A helical minibinder against a DUF309 domain-containing protein

The surface that the binder covers on its target, a DUF309 domain-containing protein, is built mostly from helices. It mixes aliphatic and aromatic side chains with charged ones, many of them lysines. The binder, 78 residues long, lays two helices across it. All structures and effects on binding described here are computed, not measured.

Target sequence: MNPPLKPNSKVYEALKRFLIVVENEDFVEGHEVLEPSWHAFKKLPESLNDALILKGLINGATALALAKKGKIEGAKRVWTTFEKYTPLIELSTSELTPYYRQACRLLQHKKRFDM

Starting binder: MKKLTEEEKDIIMLLLISAIEELKESGEPGLEEVEEIADKLMHEVVFGKNSYEAGKKAYYILKKLGYNVSKVEKVFEN

This is the structural model for those sequences.
Amino acid sequence: MNPPLKPNSKVYEALKRFLIVVENEDFVEGHEVLEPSWHAFKKLPESLNDALILKGLINGATALALAKKGKIEGAKRVWTTFEKYTPLIELSTSELTPYYRQACRLLQHKKRFDM
Amino acid sequence: MKKLTEEEKDIIMLLLISAIEELKESGEPGLEEVEEIADKLMHEVVFGKNSYEAGKKAYYILKKLGYNVSKVEKVFEN
């Protein structure tokens, strides 16, 4: 008999890694670490809200990566997508919600360009 | 070895961002795969080591999607 799979363990690790790489301003890696979790959640009807939240976080990291390269027009447009999905965090009942909030706050703290 | 100028990268990047925005607003399941390709190509054009090849793929996809690619046509058409 196989033991039950731990729910969301890979996503927990991805979010922890995201916080670390975003804190270190490795924003391109922030995009990379969440993408597999986004793909997994978008395939499951019960995880569609989480998938949209992850899409937002990924776009937040992308916007900061673009800004770091001086591509400010692109950064602003991609950041608008991040902001579109952040209200979903407050509607979330997921165990991941505290990590979503931390990631969102960290991305906003790292933002160094005006809209 | 072929390279893109920063101006050429910016043109392609902004077109890809526009495409990604429109595909996200669509919500159609078949278009989600195209959005993922556009996102990957945008990253490869701006951050990748082989920006010319990513830019060429992006150029033809953007053209097929109906975007105005005339500003970079000379870079990719012979």

The binder's first helix runs along the target from the loop residue Lys71 past Arg77 to Lys84. Its second helix reaches from target Trp38 and Lys55 to Val28, His31 and Leu66. Each step mutates the parent, the best binder up to that point, and is compared with it.

K24F+E35Y+E36D may render the binder far more potent at binding the target than the starting design, according to the prediction. Binder Lys24 lay against target Lys55 and Thr81; Phe24 meets Leu52, Lys55 and Tyr85. Binder Tyr35 replaces a salt bridge to target Lys55 with a hydrogen bond and rests against both that lysine and Trp38. Binder Asp36 keeps the salt bridge to target Lys42 but leaves Trp38 and His39. The two rings plausibly bury more nonpolar surface, although no single mutation can be credited. This variant becomes the parent.

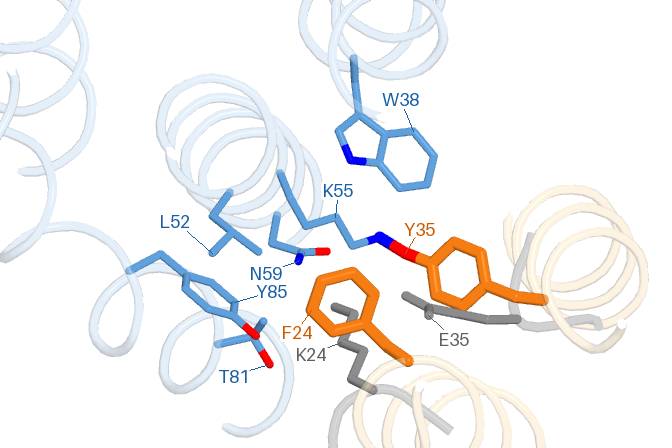
K24F and E35Y near target Trp38, Leu52, Lys55 and Tyr85, with old side chains gray, new ones orange and target residues blue. Throughout, dashed lines are the polar contacts of just the one model drawn; the text counts only contacts that most of the models share.

Per the model, E6W probably impairs recognition of the target. Binder Glu6 forms a salt bridge with target Lys71, whereas tryptophan leans on that lysine and makes a backbone hydrogen bond. These contacts apparently do not repay the lost charge pair, and the parent stays.

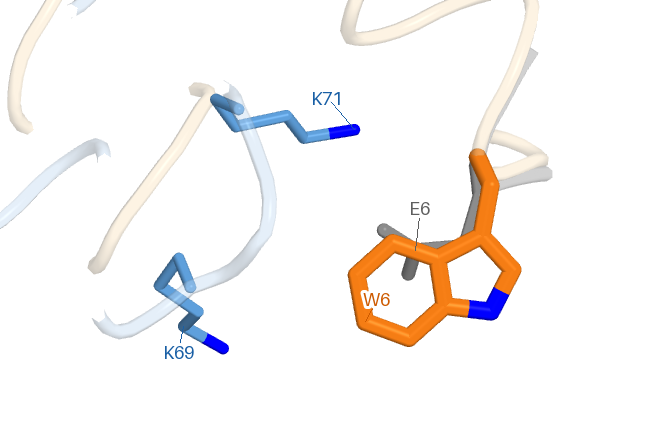
E6W beside target Lys69 and Lys71.

Following E25D, the binder is predicted to bind about as strongly as before. The shorter acid still pairs with target Lys84 but gives up a hydrogen bond to Tyr85, which suggests that this bond adds little. The parent keeps Glu25.

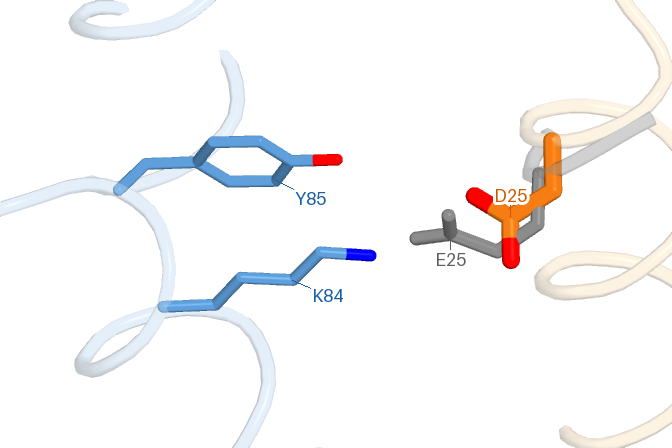
E25D beside target Lys84 and Tyr85.

Carrying L14F, the binder forms a modelled interaction weaker than the parent's. Binder Leu14 touches target Glu73, and the ring reaches Gly74 as well, while packing against target Lys71 passes from binder Asp10 to Val46. These contacts do not readily explain the loss. Leucine is retained.

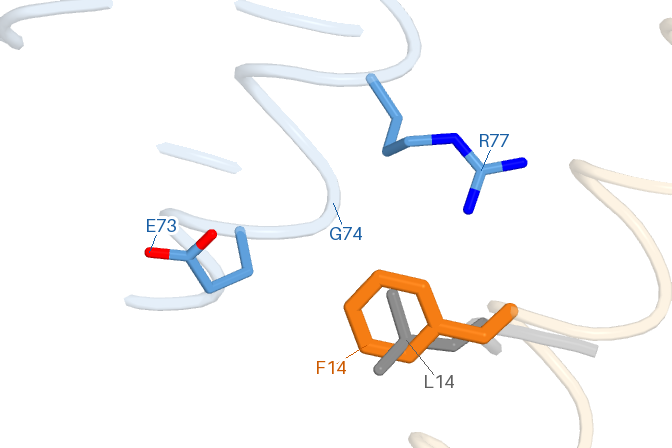
L14F near target Glu73, Gly74 and Arg77.

H43F is predicted to make the binder more potent than the parent. Binder His43 lay against target His31 and Thr62, hydrogen bonding to the latter. Phenylalanine gives up the bond, keeps both neighbours and adds target Val28, so a nonpolar group seems to suit this site better. Elsewhere, binder Met13 gains contact with target Gly74, and binder Phe24 with target Trp38. The mutation is carried forward in a new parent.

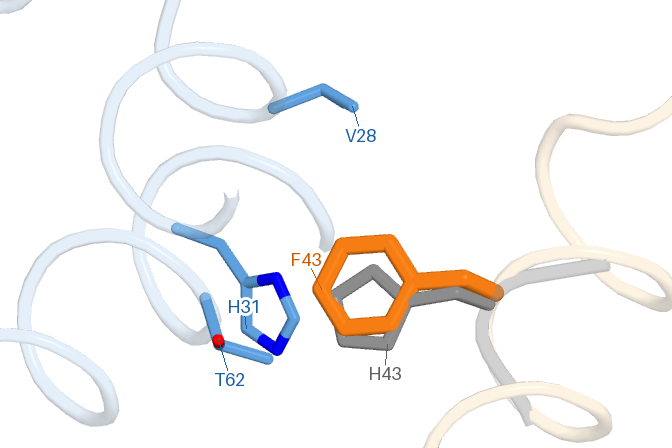
H43F among target Val28, His31 and Thr62.

Per the model, Y35E+D36E+K71E probably leaves recognition intact. Binder position 35 trades its ring contacts for the original salt bridge to target Lys55. Binder Asp36, which in this parent sits near the like charge of target Glu35, becomes a glutamate that reaches target His39 and Lys42. The binder's own residue 71 makes no steady contact in either form. Gains and losses may cancel, and the parent is unchanged.

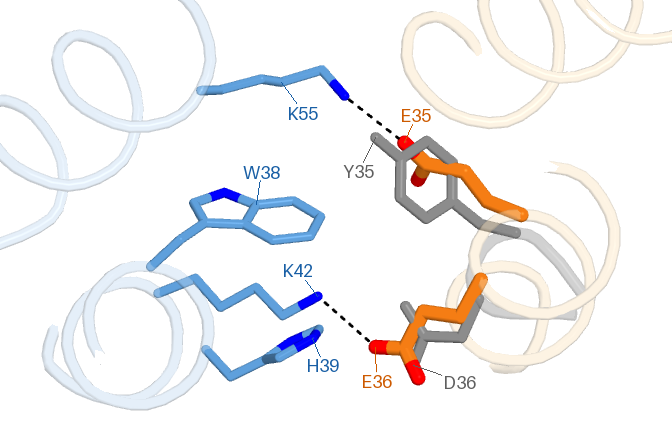
Y35E and D36E near target Trp38, His39, Lys42 and Lys55.

Following L14R+I17M+S18A, the binder is expected to bind far more weakly. Its Arg14 loses touch with target Glu73, and its Ala18 cannot make serine's hydrogen bond to target Arg77. Binder Met17 contacts target Glu73 in place of Val78. The whole binder shifts, and its Glu21 loses the salt bridge to target Arg77. Disruption around that arginine is a likely cause, though the three mutations cannot be separated. None is kept.

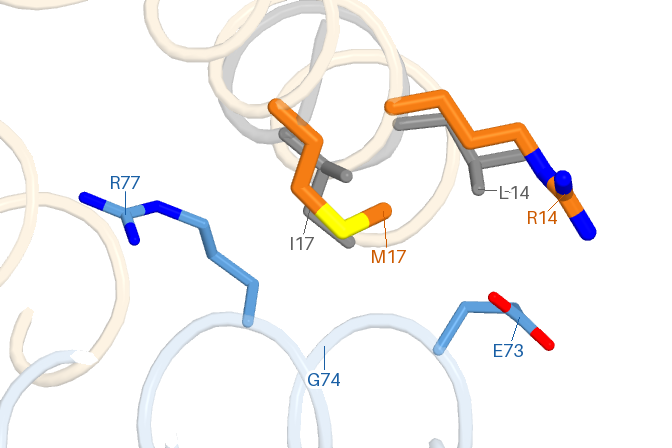
L14R and I17M near target Glu73, Gly74 and Arg77, with the old binder laid onto the new pose.

Carrying M13W+L14Q+D36Y, the binder forms a far weaker predicted interaction than the parent. Binder Trp13 keeps methionine's partners, target Lys71 and Gly74, but binder Gln14 leaves target Glu73 and only grazes Arg77. Binder Tyr36 settles against target Glu35 and Trp38, while binder Phe24 loses target Trp38 and Leu52. The added bulk may disturb the seating of both helices, and the set is dropped.

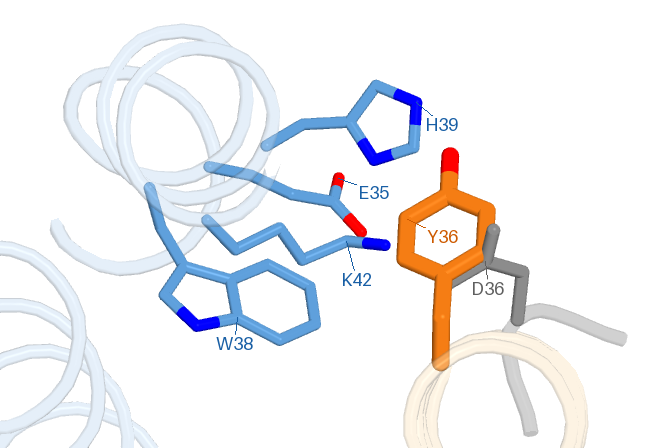
D36Y near target Glu35, Trp38, His39 and Lys42.

I17L+F43W+V46A may, by computation, render the binder far less potent. Binder Leu17 and Trp43 retain their predecessors' partners, but Ala46 scarcely reaches target Leu66 and Lys69, on which valine rested. Binder Phe24 again loses target Trp38 and Leu52. A gap at position 46 could be responsible, as could poorer fit at the other two sites. The parent stands.

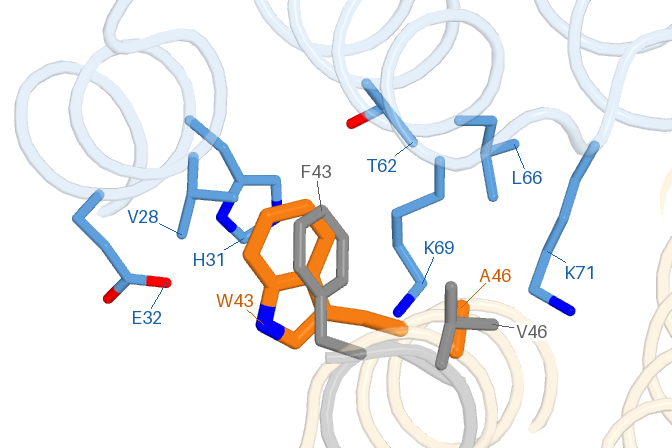
F43W and V46A near target Val28, His31, Thr62, Leu66 and Lys69.

Per the model, F43Q probably impairs recognition. Glutamine remains against target His31 but loses Val28 and Thr62. Its polar amide is presumably a poor substitute for the ring on this partly nonpolar patch, and it is not adopted.

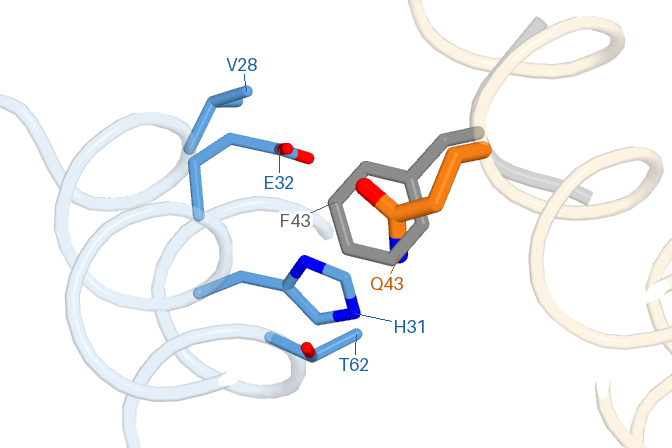
F43Q among target Val28, His31, Glu32 and Thr62.

Following F43T, predicted binding is far weaker. Where the ring spanned target Val28, His31 and Thr62, threonine only brushes His31. The short, branched side chain probably leaves the site unfilled, so the parent keeps Phe43.

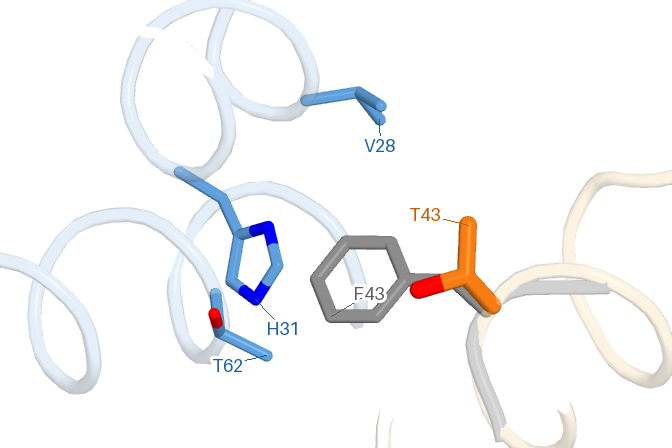
F43T among target Val28, His31 and Thr62.

Carrying F47A, the binder forms a computed interaction far weaker than the parent's. Binder Phe47 covers target Val28, Ala65, Leu66 and Lys69; alanine retains only Lys69. The hydrogen bond from binder Glu25 to target Tyr85 also disappears. The ring appears to be a main hydrophobic anchor, and it stays.

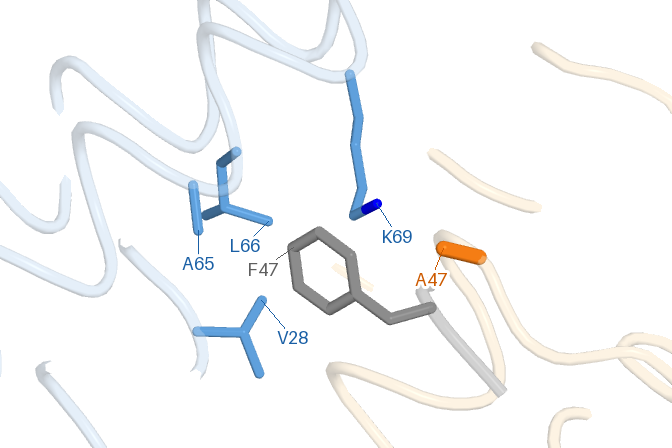
F47A among target Val28, Ala65, Leu66 and Lys69.

F43K is expected to render the binder far less potent. Lysine keeps contact with target His31 and forms salt bridges with target Glu32 and Glu35, but abandons Val28 and Thr62. Binder Asp39 also loses its hydrogen bond to target His31. The charge pairs seem unable to offset the lost packing and the cost of drawing a charge out of water. The mutation is discarded.

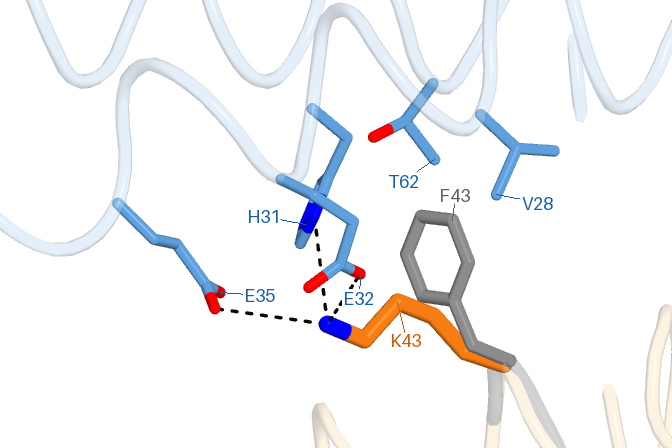
F43K among target Val28, His31, Glu32, Glu35 and Thr62.

Per the model, V46S probably impairs recognition severely. Valine's packing against target Leu66 and Lys69 gives way to a backbone hydrogen bond with Lys69. Distant contacts change too, with binder Phe24 leaving target Trp38 and Leu52. This suggests that the nonpolar valine, which is retained, helps seat the whole binder.

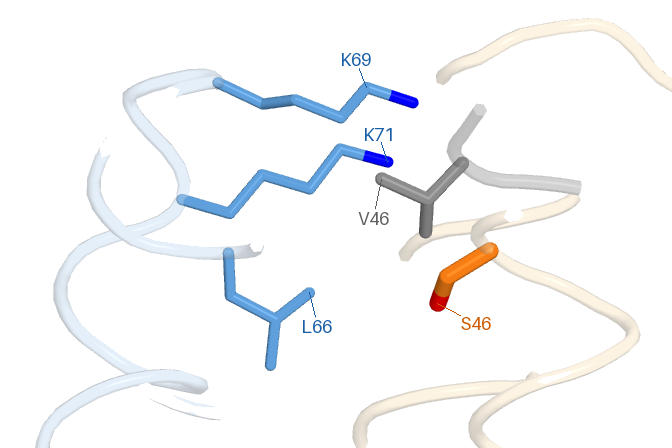
V46S near target Leu66, Lys69 and Lys71.

Following M13R, the binder is predicted to bind far more weakly. Binder Met13 lies against target Lys71 and Gly74; arginine loses Gly74 and brings a positive charge up to the lysine. The binder moves, breaking the salt bridge from its Glu6 to target Lys71 and lifting its Ile17 off target Arg77 and Val78. Repulsion is a plausible trigger, and methionine stays.

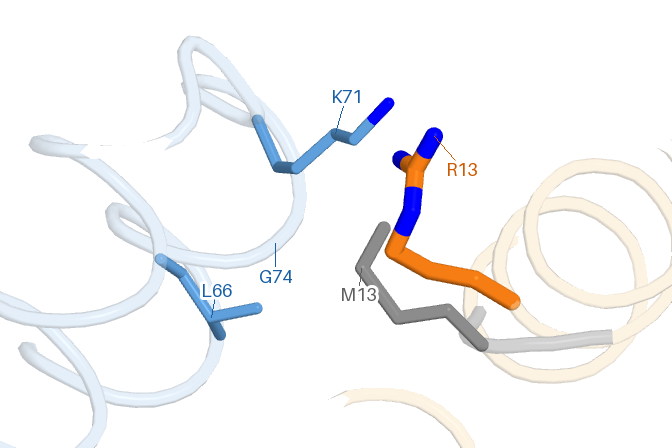
M13R near target Leu66, Lys71 and Gly74.

Carrying E6R+L14D+F24R, the binder forms a far weaker modelled interaction. Its Arg6 loses the salt bridge to target Lys71, and its Asp14 no longer lies against target Glu73. Binder Arg24 exchanges the ring's site at target Trp38, Leu52, Lys55 and Tyr85 for a hydrogen bond to Thr81 and a place beside the positive Lys84. Each mutation brings a charge toward a like one and could contribute. None is carried forward.

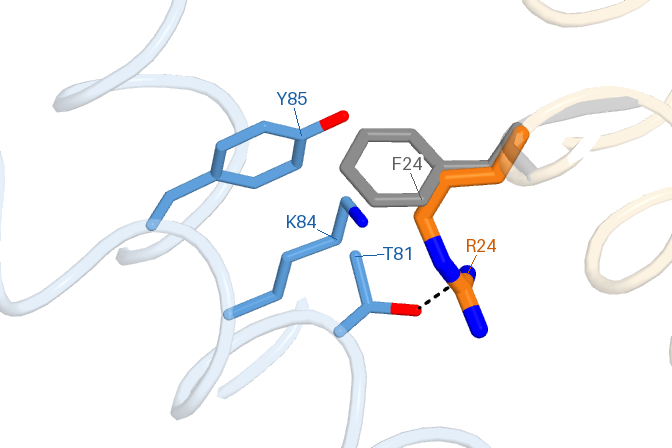
F24R near target Thr81, Lys84 and Tyr85, with the old binder laid onto the new pose.

F24I+E25A+Y35F may leave the binder about as potent as the parent, according to the model. Binder Ile24 touches only target Lys84, away from the ring's former partners, and binder Ala25 loses the polar links to target Lys84 and Tyr85. Binder Phe35 gives up target Trp38 and the hydrogen bond to Lys55 but lies against Lys55 and Tyr85. Binder Asp36 now meets target Trp38 and pairs with Lys55. This rearrangement may compensate for the losses. The parent is kept.

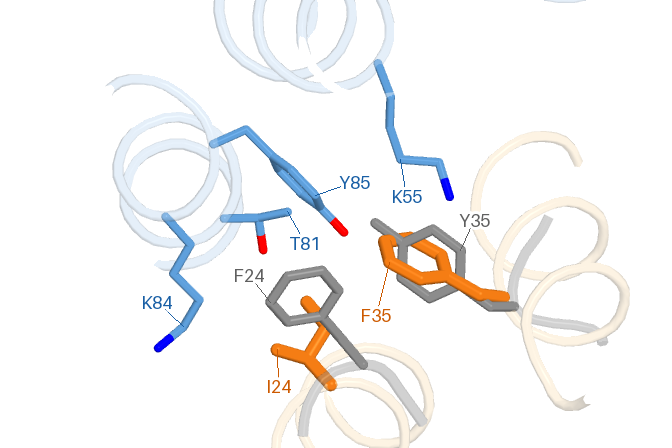
F24I and Y35F near target Lys55, Thr81, Lys84 and Tyr85, with the old binder laid onto the new pose.

Per the model, F43L probably leaves recognition intact. Of the ring's partners, leucine keeps only target His31, just as glutamine did, so contacts alone do not explain why it fares better. A sizeable hydrophobic side chain may matter more here than aromaticity. The parent retains Phe43.

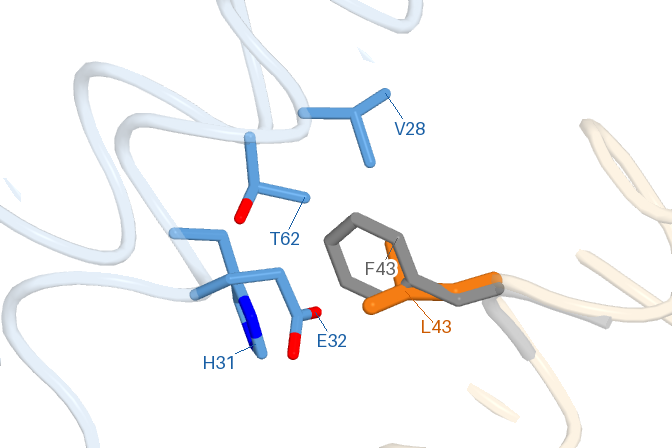
F43L among target Val28, His31, Glu32 and Thr62.

Following I17V, the binder is expected to bind more weakly. Binder Ile17 spans target Gly74, Arg77 and Val78, whereas valine, one carbon smaller, reaches only Arg77. The extra carbon probably fills the space beside the glycine, which has no side chain. Isoleucine stays.

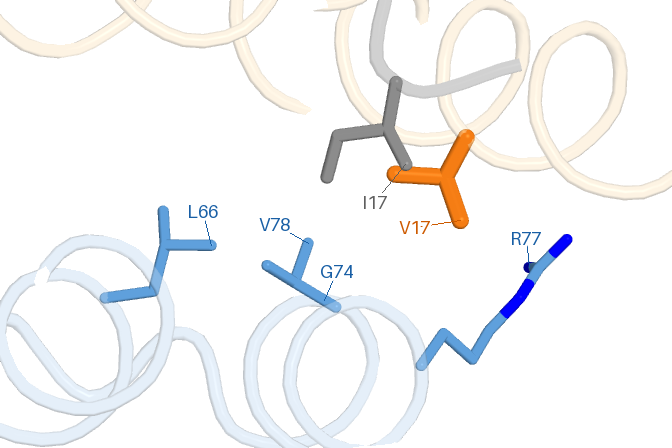
I17V near target Leu66, Gly74, Arg77 and Val78.

The best design overall carries K24F+E35Y+E36D+H43F. It is predicted to bind far better than the starting binder, and its interface is modelled with confidence.

Final binder: MKKLTEEEKDIIMLLLISAIEELFESGEPGLEEVYDIADKLMFEVVFGKNSYEAGKKAYYILKKLGYNVSKVEKVFEN

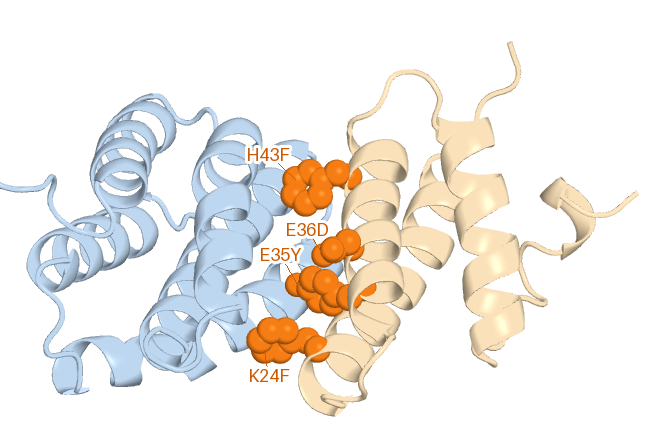
The final complex, with the target pale blue, the binder pale orange and side chains that differ from the start as orange spheres.

The predictions favor a binder that covers the target patch around Val28, His31, Thr62 and Leu66 with hydrophobic side chains: phenylalanine or leucine at binder position 43, valine at 46 and phenylalanine at 47. On the first helix they favor Met13, Leu14 and Ile17 along the target stretch from Lys71 to Val78, with an acid at binder position 6 facing target Lys71. Binder Ser18 and Glu21 engage target Arg77, although neither is tested alone.

Near target Trp38, Lys55 and Tyr85, the predictions favor binder Phe24, Tyr35 and Asp36 as a group, but other combinations do about as well, and position 25 is tolerant. They disfavor shrinking the nonpolar anchors, placing polar or charged groups at binder position 43, and bringing positive charge close to target Lys71. At binder positions 43 and 46, a new salt bridge or hydrogen bond is not predicted to make up for lost hydrophobic contact.